# Designing a minibinder against a phage head-tail adaptor

The target was a phage head-tail adaptor, a type of protein that helps join a phage's head to its tail. The site comprised its N-terminus, the adjoining helix and a long loop leading into another helix.

Target sequence, possibly a single domain: MSLPEVEVANYLANDEKLMQQMASLRIDKLSYAPVFTGTPDDAFIKASSAPWIRVTPIPGDDAIYSDDARLFEYPRVQVDFWIRKEKMAHLEELQQRITDTLYSHGFNRYYKDRYADPDLDGCLMVTANFEGFEMKGE

Starting binder, 82 residues: SLAGLSPKEQAARFLFNQYLAYMRIAREQGEAPESEEEGIRSFLRKMMGMPVETAEEYREELLPVFARLRREREAELRRRRQ

Predicted starting complex, target first:
Amino acid sequence: MSLPEVEVANYLANDEKLMQQMASLRIDKLSYAPVFTGTPDDAFIKASSAPWIRVTPIPGDDAIYSDDARLFEYPRVQVDFWIRKEKMAHLEELQQRITDTLYSHGFNRYYKDRYADPDLDGCLMVTANFEGFEMKGE
Amino acid sequence: SLAGLSPKEQAARFLFNQYLAYMRIAREQGEAPESEEEGIRSFLRKMMGMPVETAEEYREELLPVFARLRREREAELRRRRQ
């Protein structure tokens, strides 16, 4: 069984334009897509690694209790990215590209926010919640 | 979705590619895990950041999948030399 956070991470990591856009804003050079399904190791968490993306599941399954013997699932994920404050002019563009990519895979944004990361000087954390839809036949 | 791959298969291939990068970095740093099973566990925990319970459950599912994908990659590399 695949996890929705892994599916979403896959969609984002395979968007070549998004990955190139992120790399153009990053100081460090990475040999992999910096799209994670949780908090990466401490050695990664520094301003020079930004931007990177974290995808986490939102608990409280919204699956529909079905009286027609079919379950519908509305998987929800939180998608966070970090961006250096000096690059904040690119923040809305990056968030919009993430939104568009996930929309094309059936995940709709229903919440967004941004704030200074208290534990990482020089970065803003940008967050959004997305909801997908999955019809389960079995 | 591409070429008939299910979302589950696509996600597995994404994780496998990330795992290969993780293992390459670990080897370069002299910190390579002693087994593939421990390598997958370490990858899911340290690079991907999965919570402990999720990583343990998913590790068992991924072990045979990664073995299959490794075999596919090795065969592909051999074909490219021809």

Every structure and binding outcome here was predicted by a model, and none was measured in an assay. Each trial was compared with the baseline, the best design up to that point.

## Trial 1

The binder received tyrosine in place of Phe14 and glutamine in place of Met50. Phe14 had packed against target Ala9, Asn10 and Ala13, while Met50 had grazed Leu3, Val6 and Thr37. The predicted effect on binding was highly unfavorable. No reliable pose emerged, perhaps because both replacements brought polar groups to largely nonpolar surfaces.

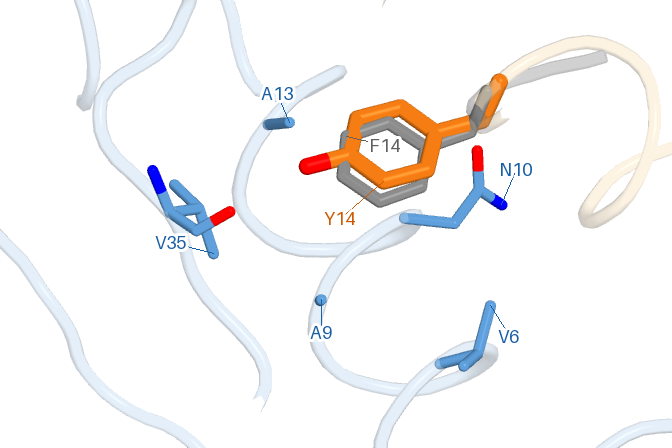
Tyrosine in place of Phe14, overlaid on the earlier pose near Ala9, Asn10 and Ala13, with the old side chain gray, the new orange and target residues blue. In every panel, a dashed line is a polar contact in that particular model; the discussion ignores those that don't recur across predictions.

## Trial 2

Glutamine went in place of Lys8, which had rested on target Ser2, and tryptophan in place of Tyr58, which had covered Leu3 and Val6. Together they greatly weakened predicted binding. The binder could not be placed with confidence. Tryptophan's larger ring may have fitted poorly, though the change at position 8 could also have mattered.

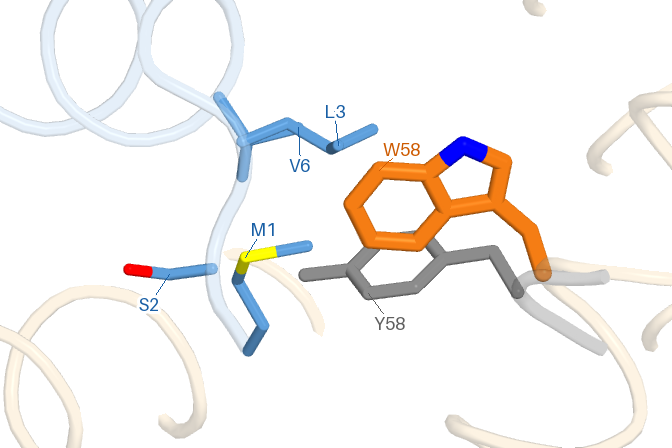
Tryptophan in place of Tyr58, overlaid on the earlier pose near target Leu3 and Val6.

## Trial 3

This trial put tryptophan in place of both Thr54 and Tyr58 in the binder's third helix. Thr54 had brushed target Leu3, and Tyr58 had packed against Leu3 and Val6. With these included, the binder was expected to fall far below the baseline. Its pose was uncertain, and two bulky rings may have crowded the target's N-terminus.

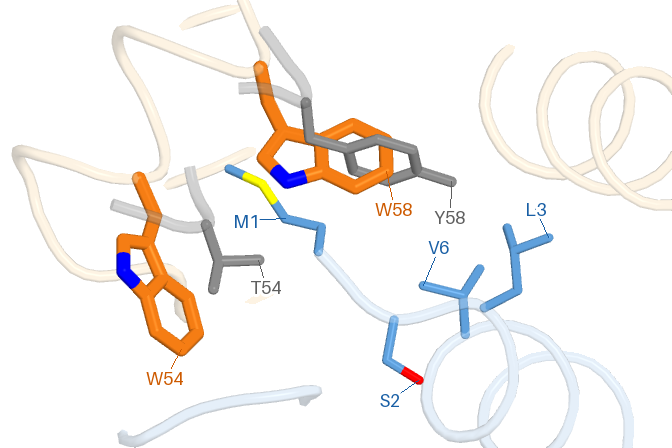
Tryptophan in place of Thr54 and Tyr58, with target Met1, Ser2, Leu3 and Val6.

## Trial 4

The binder took arginine in place of Lys8, which had contacted target Ser2, and alanine in place of Lys46, whose backbone had hydrogen-bonded to that of Asp41. The computed effect was very unfavorable, and no dependable pose remained. Alanine can make the same backbone bond, but losing a positive charge near Asp41 may have hurt, as may arginine's broader tip.

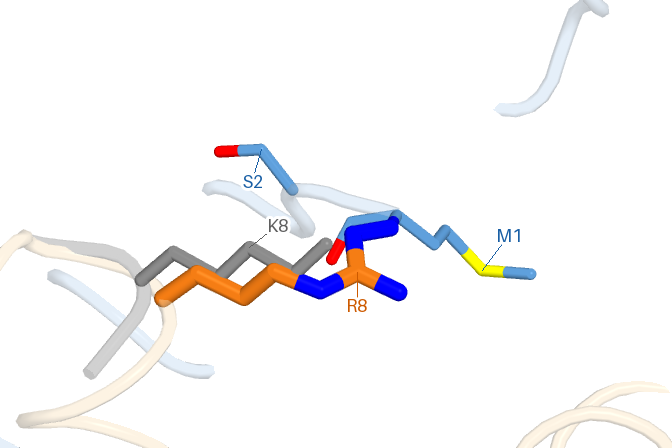
Arginine in place of Lys8, with target Met1 and Ser2.

## Trial 5

Phenylalanine went in place of Arg24, which had just reached target Ser31, and aspartate in place of Met47, which had packed against Tyr32. The pair sharply weakened modelled binding. The docking became uncertain, plausibly because a carboxylate is costly to bury against an aromatic ring.

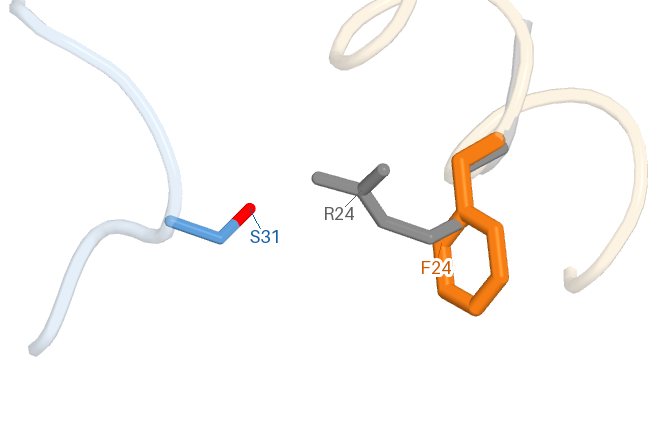
Phenylalanine in place of Arg24, overlaid on the earlier pose near target Ser31.

## Trial 6

The replacements were arginine in place of Gln10, which had skimmed target Asn10, and leucine in place of Tyr58, the partner of Leu3 and Val6. This binder was predicted to trail the baseline by a wide margin, and it had no convincing pose. Position 58 may have needed tyrosine's particular shape, although neither leucine nor tryptophan was tested alone.

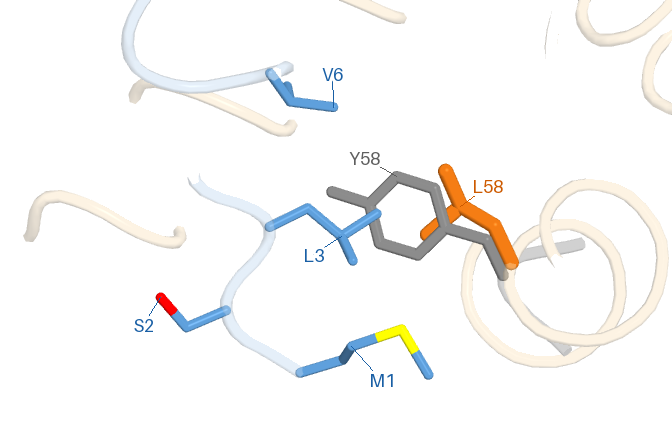
Leucine in place of Tyr58, with target Leu3 and Val6.

## Trial 7

Asparagine went in place of Phe14, which had lain on target Ala9, Asn10 and Ala13. Threonine went in place of Gly49, which had lightly touched Thr37, Gly38 and Thr39. The predicted effect was strongly unfavorable, with no trustworthy pose. Asparagine probably covered less of the target helix, and branched threonine may have strained the binder's loop.

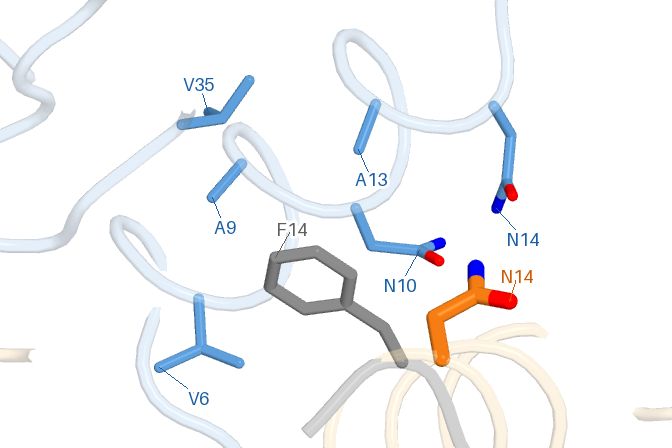
Asparagine in place of Phe14, overlaid on the earlier pose near target Ala9, Asn10 and Ala13.

## Trial 8

The binder's first helix received isoleucine in place of Ala11 and phenylalanine in place of Ile25. Ala11 had grazed target Val6, Glu7 and Asn10, and Ile25 had packed against Tyr32. The pair strengthened predicted binding, and this design became the baseline.

Ile11 packed against Glu7 and Asn10, while Phe25 met target Phe44 instead of Tyr32. Binder Tyr22 and Met47 also reached Phe44, and Lys46 settled against Asp41, though Ala21 lost Tyr32. Enclosing Phe44 with aromatic and nonpolar side chains was a likely benefit, but neither replacement was isolated.

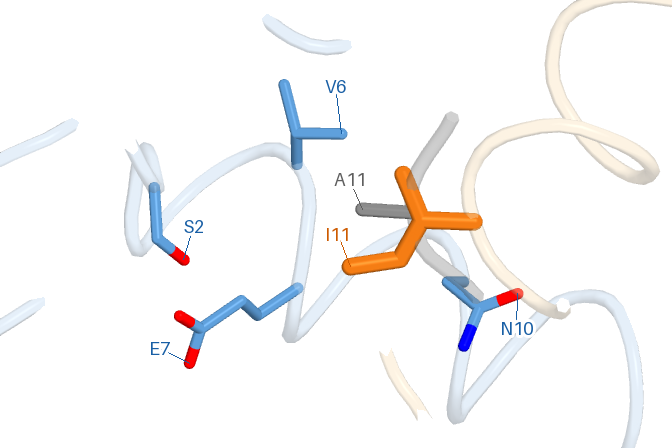
Isoleucine in place of Ala11, with target Val6, Glu7 and Asn10.

## Trial 9

Alanine went back in place of Ile11, which had contacted target Glu7 and Asn10, and leucine went in place of Met47, which had contacted Tyr32 and Phe44. With both included, the binder was expected to outbind the baseline, and it was carried forward with Phe25 retained.

Ala11 only brushed Val6 and Asn10, but Leu47 packed against Tyr32, Phe36 and Phe44. Binder Ala21 regained Tyr32, and Gly49 formed a backbone hydrogen bond with Thr39. Compact, branched leucine may have fitted the aromatic cluster better than flexible methionine.

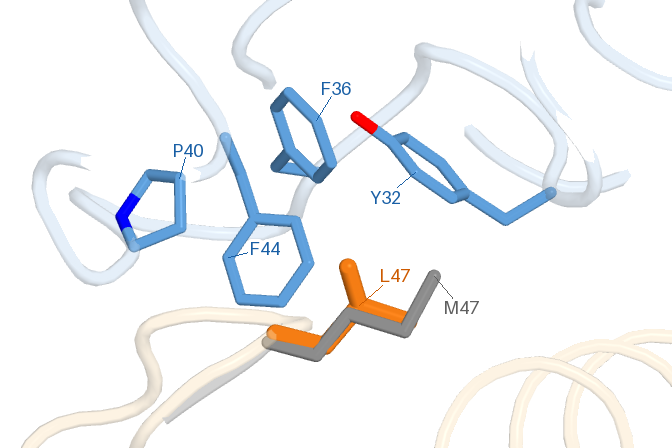
Leucine in place of Met47, with target Tyr32, Phe36, Pro40 and Phe44.

## Trial 10

Isoleucine went in place of Lys46, which had packed against target Asp41 and bonded to its backbone, and leucine in place of Glu57, which had skimmed Met1. The predicted effect was roughly neutral, so the baseline stayed.

Ile46 kept the backbone bond but not the packing, Leu57 made no lasting contact, and binder Tyr22 lost Phe44. Lysine's charge thus seemed dispensable here, which cast doubt on charge as the explanation for trial 4.

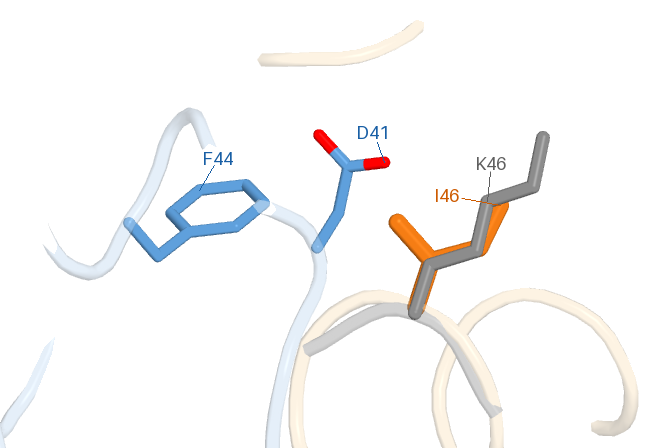
Isoleucine in place of Lys46, with target Asp41 and Phe44.

## Trial 11

The binder took aspartate in place of Ser35, a loop residue without steady target contact, and methionine in place of Leu47, which had packed against target Tyr32, Phe36 and Phe44. These greatly weakened computed binding. Asp35 stayed clear of the target, while Met47 kept Tyr32 and Phe36 but lost Phe44. That loss may have contributed, as might an effect of Asp35 on the binder's own structure.

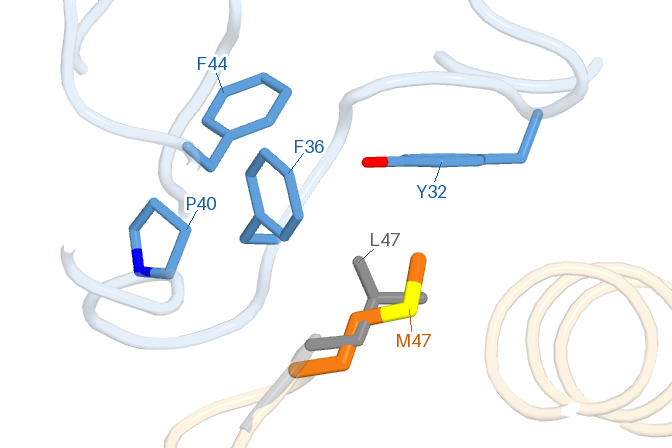
Methionine in place of Leu47, with target Tyr32, Phe36 and Phe44.

## Trial 12

Isoleucine went in place of Ala11, which had grazed target Val6 and Asn10, and leucine in place of Glu36, which had no regular contact. The binder was predicted to underperform the baseline badly, and its placement was unresolved. The contacts offered no explanation. Ile11 had been accommodated in trial 8, so Leu36 or the new combination may have been responsible.

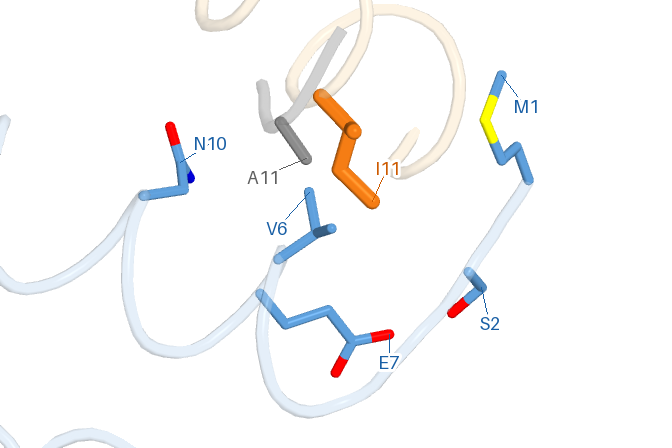
Isoleucine in place of Ala11, with target Val6, Glu7 and Asn10.

## Trial 13

The second helix received alanine in place of Phe43, which had no steady target contact, and methionine in place of Leu47, the partner of target Tyr32, Phe36 and Phe44. The modelled effect was highly unfavorable, and no clear pose was found. Methionine had allowed docking before, so Phe43 may have been supporting the binder's fold.

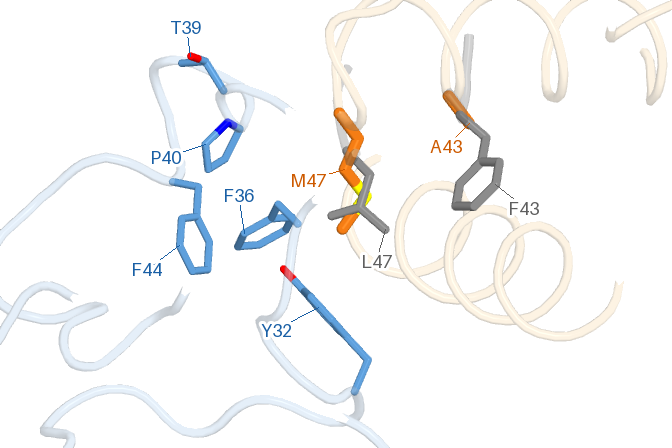
Methionine in place of Leu47 and alanine in place of Phe43, with target Tyr32, Phe36 and Phe44.

## Trial 14

Glycine went in place of Ala21, which had rested on target Tyr32, and methionine in place of Leu47, which had sat among Tyr32, Phe36 and Phe44. The pair severely weakened predicted binding. Met47 still reached the same aromatic rings, while Gly21 traded its packing for a hydrogen bond from its backbone to Ser31. Losing alanine's methyl group may have left a gap and loosened the helix.

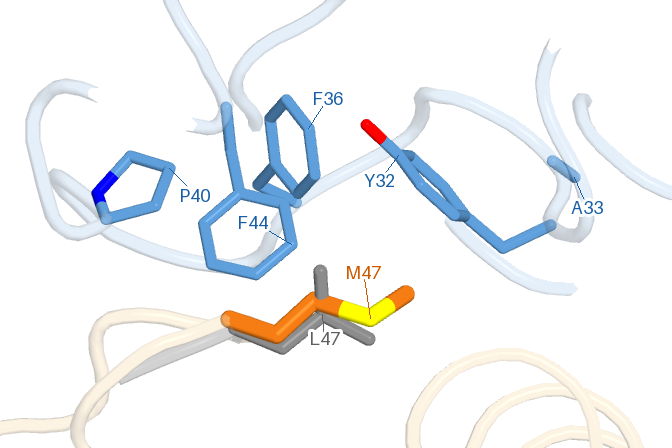
Methionine in place of Leu47, with target Tyr32, Phe36 and Phe44.

## Trial 15

Leucine went in place of Gln18 and aspartate in place of Glu61. The old residues had packed against target Ala33 and Met1, respectively, and hydrogen-bonded to their backbones. This binder was expected to fall far short of the baseline, and it lacked a credible pose. Leucine's side chain cannot hydrogen-bond and aspartate has less reach, so both anchors may have been lost.

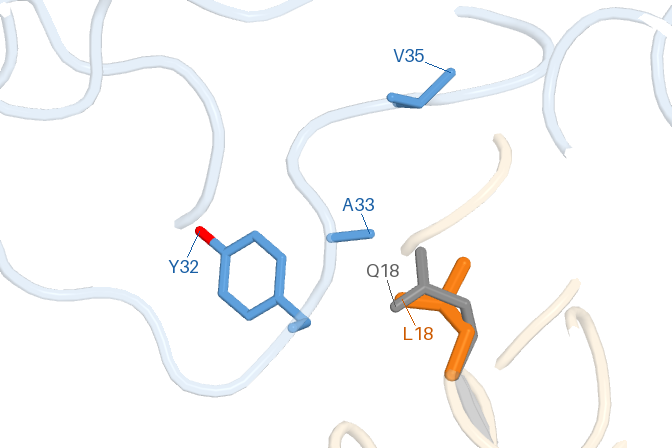
Leucine in place of Gln18, overlaid on the earlier pose near target Tyr32, Ala33 and Val35.

## Trial 16

Asparagine went in place of Gln10, which had brushed target Asn10, and lysine in place of Met50, which had lightly touched Leu3, Val6 and Thr37. The predicted effect was very unfavorable, leaving the docking in doubt. Like glutamine in trial 1, lysine may have been too polar for this spot.

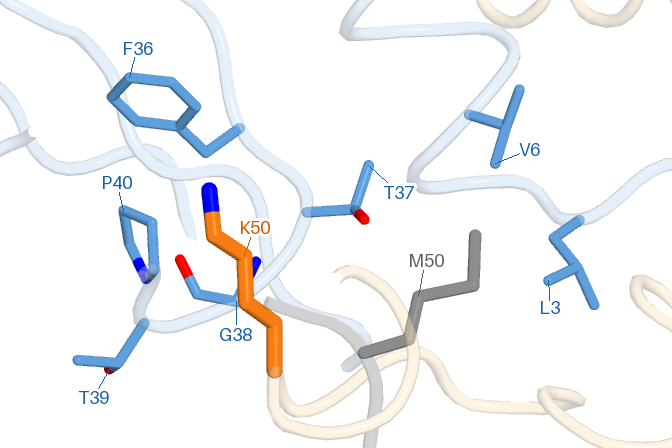
Lysine in place of Met50, overlaid on the earlier pose near target Leu3, Val6 and Thr37.

## Trial 17

The binder took tyrosine in place of Phe14, which had covered target Ala9, Asn10 and Ala13, and glutamine in place of Leu15, which had packed against Val6. These greatly weakened modelled binding, and no firm pose emerged. Both added polarity to the face meeting the target helix, where shedding water would probably be costly.

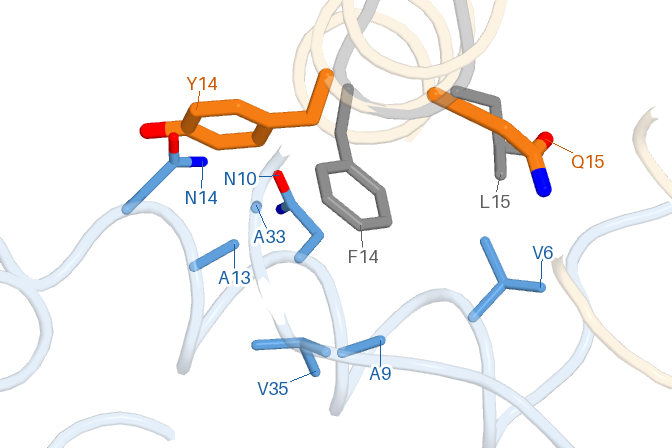
Tyrosine in place of Phe14 and glutamine in place of Leu15, overlaid on the earlier pose near target Val6, Ala9, Asn10 and Ala13.

## What this target wanted from a binder

The best design came from trial 9, with phenylalanine in place of Ile25 and leucine in place of Met47. It had a confidently modelled interface and was predicted to bind far better than the start.

Final binder: SLAGLSPKEQAARFLFNQYLAYMRFAREQGEAPESEEEGIRSFLRKLMGMPVETAEEYREELLPVFARLRREREAELRRRRQ

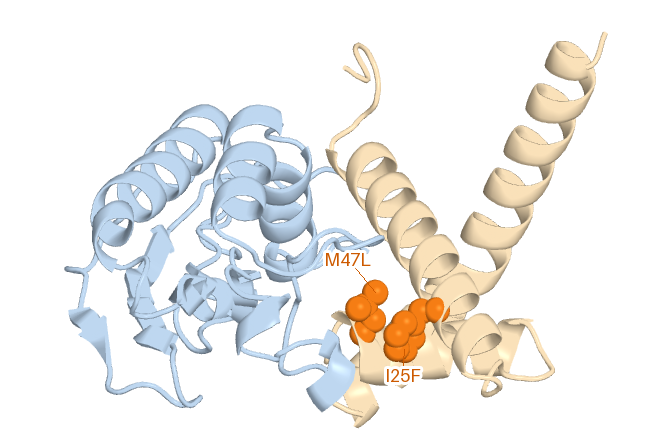
The final complex, with the target pale blue, the binder pale orange and the side chains that differ from the start as orange spheres.

The predictions favored nonpolar and aromatic packing around target Tyr32, Phe36 and Phe44, supplied by binder Ala21, Tyr22, Phe25 and Leu47. Along the target's first helix and N-terminus, they favored keeping Phe14, Leu15 and Tyr58, with Lys8 against Ser2.

Polar anchoring went mainly to the target's backbone. Binder Gln18 bonded to Ala33 and Glu61 to Met1. The backbones of Lys46, Met48 and Gly49 paired with the target loop between Thr37 and Asp41, and Met48 also packed against Phe36 and Thr37.

The predictions disfavored designs with more polar residues at binder positions 14, 15, 47 or 50, altered size at 58, or glycine at 21. They also disfavored those that removed Phe43 or returned to methionine at 47. Because all replacements came in pairs, each of these preferences remained an inference.